# A minibinder on the sheet of a Gnk2-homologous domain

The surface that this binder covered was a stretch of β-sheet, where aromatic side chains lay beside arginines, together with the loops along its border. It belonged to the Gnk2-homologous domain of cysteine-rich receptor-like protein kinase 42 from Arabidopsis thaliana. All structures and outcomes here were computed, not measured, so each statement about binding is a prediction from a modelled interface.

The target sequence: TVSGLFCGGRSKSSADPNYIPTFVEDMHSLSLKLTTRRFATESLNSTTSIYALIQCHDDLSPSDCQLCYAIARTRIPRCLPSSSARIFLDGCFLRYETYEF

The 78-residue starting binder: QEIVRFNVVKKDGSEKVYKIALGSSLTIKVGNKTATVRVKKSGTLEILKDSGKPLRKKASFFKKKAYMSESELLELLQ

Predicted starting complex, target first:
């Protein structure tokens, strides 16, 4: 379940018409990286800055980590058009920002 | 000496950052409770109650950062 969702403010980057497509690309890339690891970061488009991080708890199986991320990914867009968000679930943490963190 | 930043995110979205040396532990106060946060060299972060008994939920860290919400932490310490 979601144990916390924190939406930040809106930045100039979130008004960029490429923001949503870049967000989607970053989320897809994170899902691919999670096939081989329990955590990943991504920032695919240098002109539309979206830095994202997914971190699964150490005791999750790979499949449970991927499931947790899938849930987080479906819920965190509730913060859009906010350019900053953090979501906590019972197995993982997903965050995106307009700056590298 | 490597330092891990353990970020506790409060209900209002603000963060309390605890700096813990890799392979070491730190006792912190969370509300009216206390917990010991142990950072293992293996990349595991454990939450221990006052009795020293490890709780089931464990977090990992990436690039020497770990995140937990304050509400999640308080729930673990019940």
């Amino acid at each position: 379940t979601v144990s916390g969702l924190f939406c930040g403010g809106r930045s100039k980057s979130s008004a960029d018409p490429n923001y949503i497509p870049t967000f989607v690309e970053d989320m897809h890339s994170l899902s691919l990286k999670l096939t081989t690891r329990r955590f990943a970061t991504e920032s695919l488009n240098s002109t539309t800055s979206i830095y994202a991080l997914i971190q699964c708890h150490d005791d999750l199986s790979p499949s449970d980590c991927q499931l947790c991320y899938a849930i987080a990914r479906t819920r965190i867009p509730r913060c859009l058009p906010s350019s900053s968000a953090r979501i906590f679930l019972d197995g993982c943490f997903l965050r995106y920002e307009t700056y590298e963190f | 000496q490597e330092i891990v930043r353990f970020n506790v995110v409060k209900k209002d979205g603000s963060e309390k950052v605890y700096k813990i040396a890799l392979g070491s532990s730190l006792t912190i106060k969370v509300g009216n409770k206390t917990a010991t946060v142990r950072v293992k060299k293996s990349g595991t972060l454990e939450i221990l109650k006052d009795s020293g008994k490890p709780l089931r939920k464990k977090a990992s860290f990436f690039k020497k950062k770990a995140y937990m919400s304050e509400s999640e932490l308080l729930e673990l310490l019940q």

At the outset, binder Val9, Tyr67 and Ser69 gathered around target Phe88, and binder Phe62 rested on target Phe39 and Thr41. Binder Glu15 paired with target Arg86 and Arg95, and binder Lys57 with target Asp90. Each design was made from the best one so far, the baseline, and compared with it.

## The aromatic face and its arginines

The first design carried Tyr67Asn, and computed binding went down. On the binder's seventh strand, Tyr67 had laid its ring against target Phe88 and Phe93 and hydrogen-bonded to Arg95. The variant could not be placed reliably on the target. Asparagine can form hydrogen bonds too, but it was probably too small and polar to cover those rings.

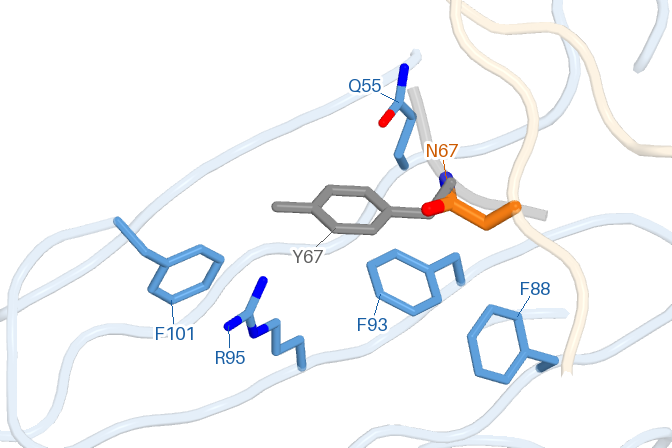
Tyr67Asn, with the old side chain in gray, the new one in orange, and target residues including Phe88, Phe93 and Arg95 in blue. Each close-up shows one of several predicted models, with close polar atoms joined by dashes; some don't hold up in repeat predictions, and the text doesn't count them.

Next came Glu15Arg/Ala59Val/Phe61Tyr, which was predicted to bind more weakly. Binder Glu15, on strand 2, had formed salt bridges with target Arg86 and Arg95, whereas binder Ala59 and Phe61 had only grazed the surface. No dependable pose emerged. A positive charge facing arginines was the natural suspect, although the three mutations were not separated.

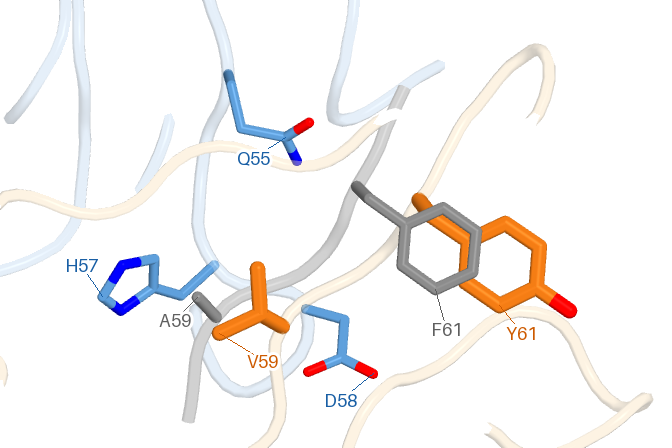
Ala59Val and Phe61Tyr, shown with target Gln55, His57 and Asp58.

With Tyr67Leu, the modelled interface deteriorated, and the binder's placement was uncertain. Leucine offered a hydrophobic side chain for target Phe88 and Phe93, but had neither tyrosine's flat ring nor a hydroxyl for Arg95. Hydrophobicity alone was apparently insufficient, and the starting binder remained the baseline.

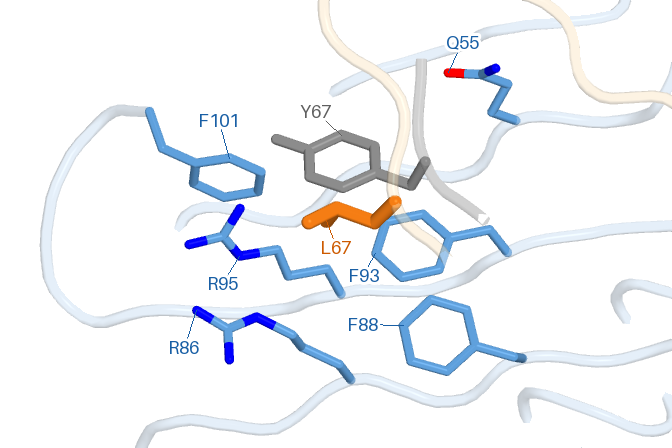
Tyr67Leu beside target Phe88, Phe93 and Arg95.

## The histidine loop and the adjoining sheet

The design bearing Lys58Leu was predicted to bind more tightly. On binder strand 6, the lysine had only brushed the target loop of His57, Asp58 and Asp59, while leucine settled against His57. A branched, uncharged side chain plausibly made a better partner for the histidine ring. This design became the baseline.

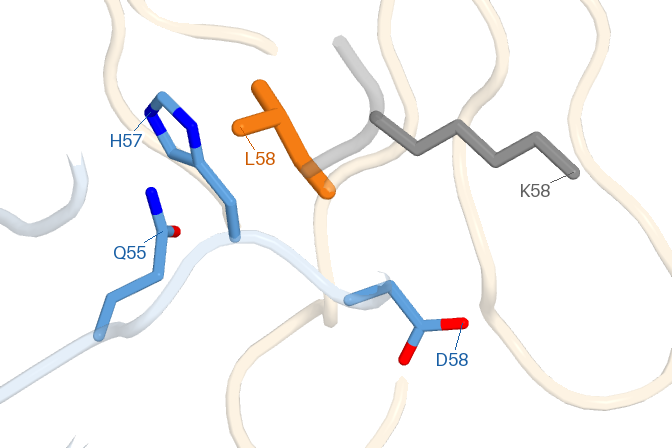
Lys58Leu near target Gln55, His57 and Asp58, with the old binder laid onto the new pose.

On that background, Tyr67Met sent computed binding sharply down. In the baseline, the tyrosine touched target Leu53, Phe88 and Phe93, hydrogen-bonded to Arg95, and used its backbone to bond with Gln55. The methionine variant yielded no trustworthy arrangement. Its long, flexible side chain presumably could not replace a rigid ring with a polar tip.

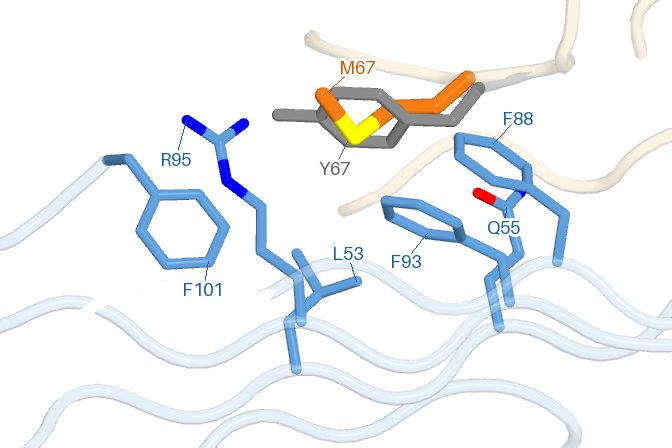
Tyr67Met among target Leu53, Gln55, Phe88, Phe93 and Arg95.

The combination Gly13Trp/Tyr67Glu/Met68Ile was expected to reduce affinity greatly. Binder Gly13 had made a backbone hydrogen bond to target Arg86, and binder Met68 had scarcely reached target Phe88. Replacing Tyr67 with a carboxylate beside aromatic rings was probably costly, but with three mutations and no reliable pose, the loss could not be apportioned.

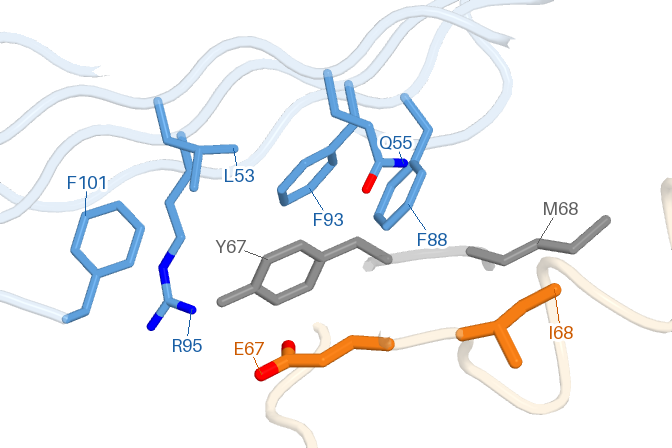
Tyr67Glu and Met68Ile near target Phe88, Phe93 and Arg95, with the variant laid onto the earlier design's pose.

When Gly13Tyr was tried alone, the modelled interface deteriorated badly. The backbone bond from this strand 2 position to target Arg86 could no longer be assessed, because the binder had no well-defined placement. Glycine allows a close approach and unusual backbone angles, and a bulky ring may have interfered with either.

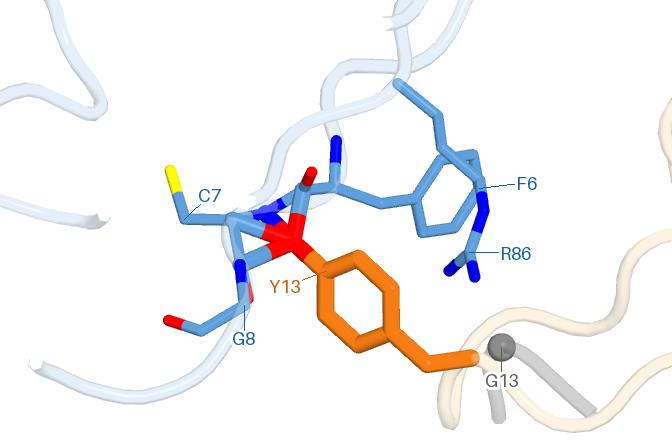
Gly13Tyr next to target Phe6, Cys7, Gly8 and Arg86.

## Around target Phe39 and across the sheet

The next design combined Ala59Pro/Lys65Gln/Glu72Gln, and computed binding went up substantially. On binder strand 6, Ala59 had merely skimmed target Arg38, Phe39, Gln55, Cys56 and Asp58; proline nestled against them all. Binder Lys65 had leaned on target Phe101 and bonded to its backbone, whereas glutamine met target Leu53. In the binder's helix, Glu72 had made little contact, but Gln72 lay against target Ser3 and Phe88 and hydrogen-bonded to the backbone of Leu89.

Proline may have filled a hollow, and the amide at position 72 could donate a hydrogen bond where a carboxylate could not. No mutation could be credited individually. All three were carried forward, although binder Phe62 had lost its hold on target Phe39.

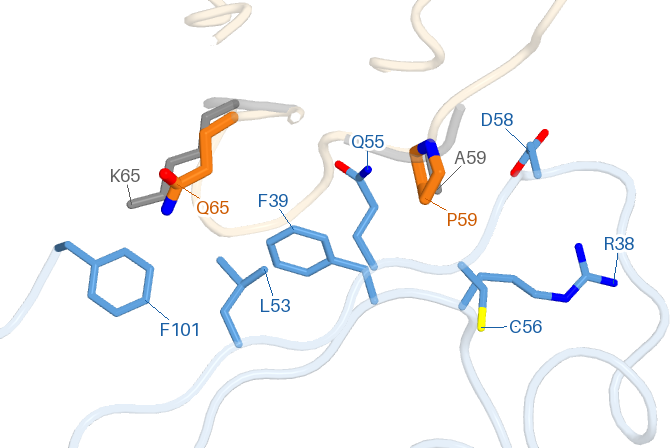
Ala59Pro and Lys65Gln with target Arg38, Phe39, Leu53, Gln55, Cys56, Asp58 and Phe101.

Lys63Tyr left predicted affinity about the same. From a binder loop, the lysine had rested on target Phe39 and Thr41 and formed a salt bridge with Glu100. Tyrosine kept that packing and added target Ala40, but gave up the charge pair. The gain and loss may have cancelled, and the baseline kept lysine.

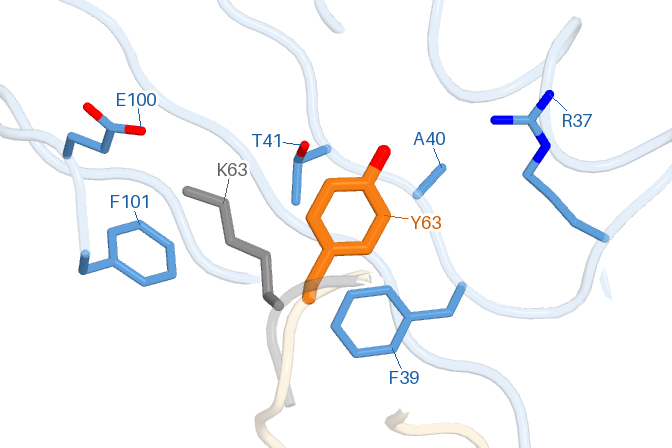
Lys63Tyr alongside target Phe39, Ala40, Thr41 and Glu100.

After Lys11Glu, computed binding was essentially unchanged. Either side chain in this binder loop made only glancing contact with target Phe6, which probably explained why reversing the charge mattered so little. The mutation was not retained.

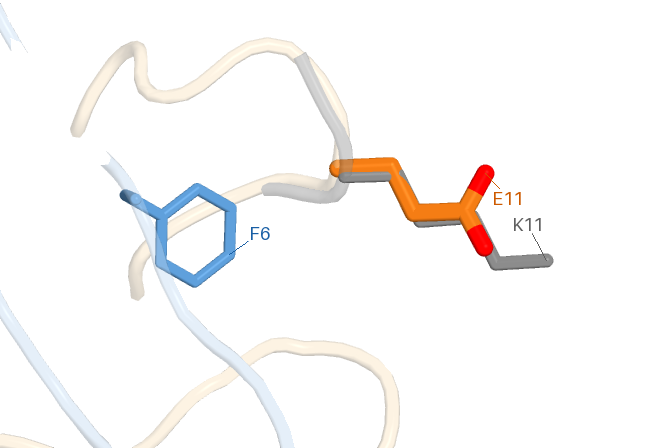
Lys11Glu near target Phe6.

## The neighbours of target Phe88

The Val9Lys/Met68Ile/Gln72Arg design was predicted to bind far more weakly. Val9, on binder strand 1, had sat against target Phe6 and Phe88, while binder Gln72 had engaged target Ser3, Phe88 and Leu89, and binder Met68 had been marginal. The variant found no convincing pose. Long, charged side chains around Phe88 seemed a likely problem, though none of the mutations was tested alone.

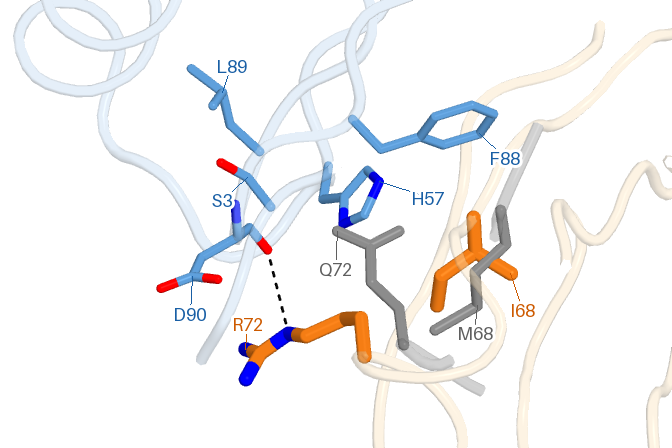
Gln72Arg and Met68Ile with target Ser3, His57, Phe88, Leu89 and Asp90.

Computed binding fell steeply with Glu15Asp/Lys57Gln/Ser69Asp. The shorter binder Asp15 kept the salt bridge to target Arg86 but lost the one to Arg95. Binder position 57 held its main-chain hydrogen bond to target Asp58 with either side chain. Binder Asp69 stayed against target Phe88, as serine had, and gained a hydrogen bond to target Ser3, while binder Gln72 slipped off Phe88. The lost contacts, or a new charge beside that ring, may have outweighed the added bond.

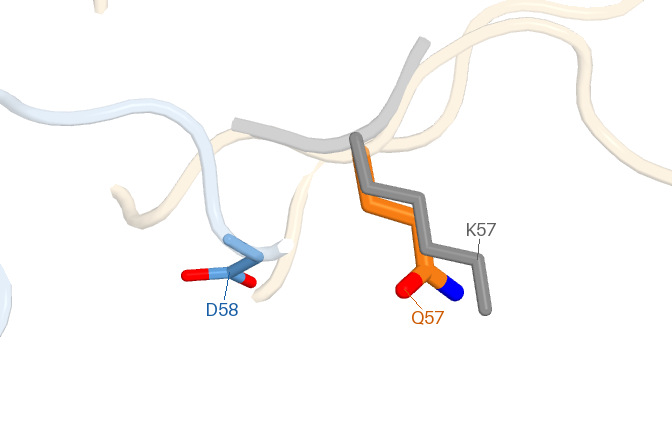
Lys57Gln opposite target Asp58.

## The segment facing target Phe39 and Asp58

With Phe61Trp, the modelled interface was about as good as before. The phenylalanine in this binder loop had hardly touched target Phe39, and tryptophan found no lasting partner. Neighbouring binder Phe62 regained contact with Phe39, without evident net benefit, and the baseline stood.

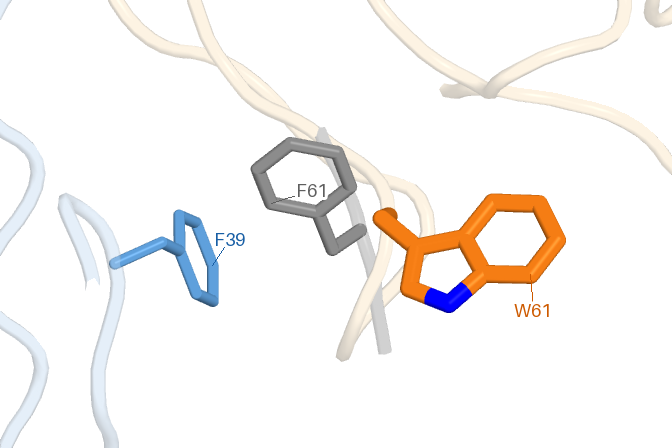
Phe61Trp shown with target Phe39.

Leu58Thr was expected to reduce affinity. Leucine's packing against target His57 gave way to a main-chain hydrogen bond between threonine and target Asp58. Nearby, binder Ser60 gained hydrogen bonds to target Gln55 and Cys56, and binder Phe62 met target Phe39. However, binder Arg56 left target His57, binder Lys57 lost its backbone bond to Asp58, and binder Pro59 parted from target Arg38. The strand seemed to have shifted into a less favorable fit, so leucine stayed.

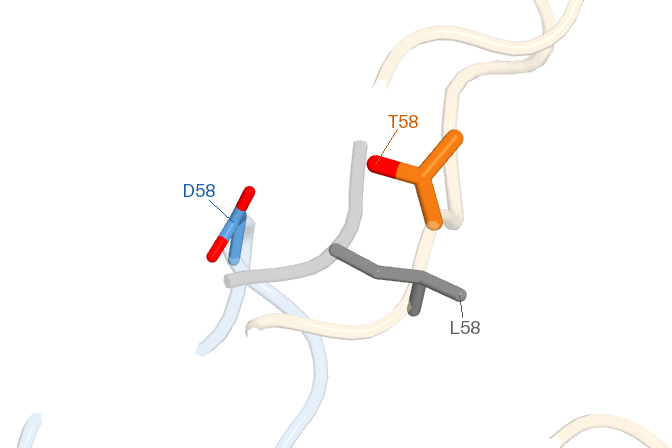
Leu58Thr beside target Asp58, with the old binder laid onto the new pose.

With Phe62Pro, the modelled interface improved. The baseline's Phe62 had no persistent contact, whereas proline lay against target Phe39; meanwhile, binder Gln65 lost its packing with target Leu53. Since phenylalanine had reached Phe39 in other designs without an overall gain, proline may also have helped by restraining the loop. This design became the baseline.

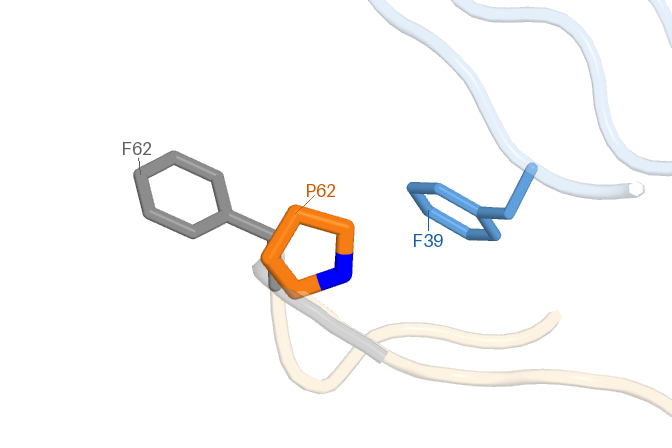
Phe62Pro next to target Phe39.

## The binder's seventh strand and helix

Gln65Ser/Ala66Gly/Gln72Asp was predicted to weaken binding greatly. Binder Gln65 had hydrogen-bonded to the backbone of target Phe101, and binder Gln72 to that of target Leu89, while binder Ala66 had only skirted target Gln55. The variant's position could not be settled. Shorter side chains might have fallen short of those partners, and glycine might have loosened the strand, but the individual effects remained unknown.

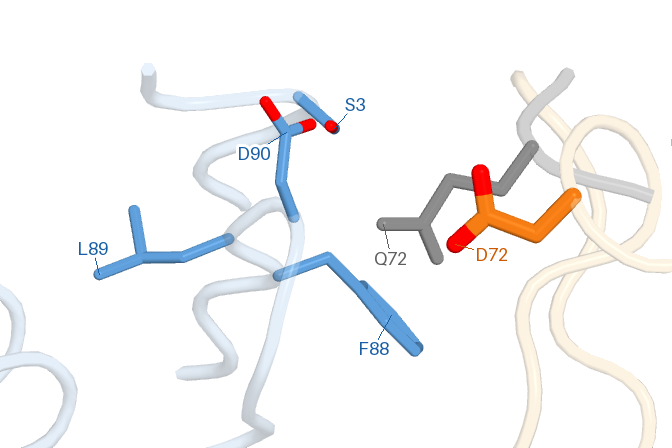
Gln72Asp among target Ser3, Phe88, Leu89 and Asp90.

## The whole interface

The best design overall carried Lys58Leu/Ala59Pro/Phe62Pro/Lys65Gln/Glu72Gln. Its interface was modelled with confidence, and it was predicted to bind far more tightly than the starting binder.

Its sequence: QEIVRFNVVKKDGSEKVYKIALGSSLTIKVGNKTATVRVKKSGTLEILKDSGKPLRKLPSFPKKQAYMSESQLLELLQ

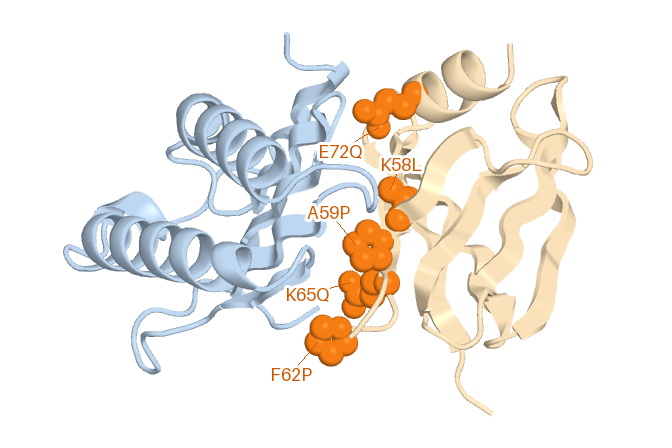
The whole final complex, with the target in pale blue, the binder in pale orange, and side chains that differ from the start as orange spheres.

So what did this target want from a binder? On the aromatic face, the predictions favored tyrosine at binder position 67, offering both a ring and a hydroxyl. They favored glycine at 13 and, judging from combined mutations, a hydrophobic valine at 9, a small, neutral serine at 69, and a glutamate at 15 long enough to reach both target Arg86 and Arg95.

Along the border, they favored leucine at binder position 58 against target His57, and proline at 62 against target Phe39. Proline at 59 and glutamines at 65 and 72 were favored as a group, while binder positions 11, 61 and 63 tolerated the replacements tried. The predictions argued against replacing binder Tyr67, adding bulk at 13 or putting a polar side chain at 58 and, less certainly, against bringing new charges near target Phe88 or a positive charge toward the sheet's arginines.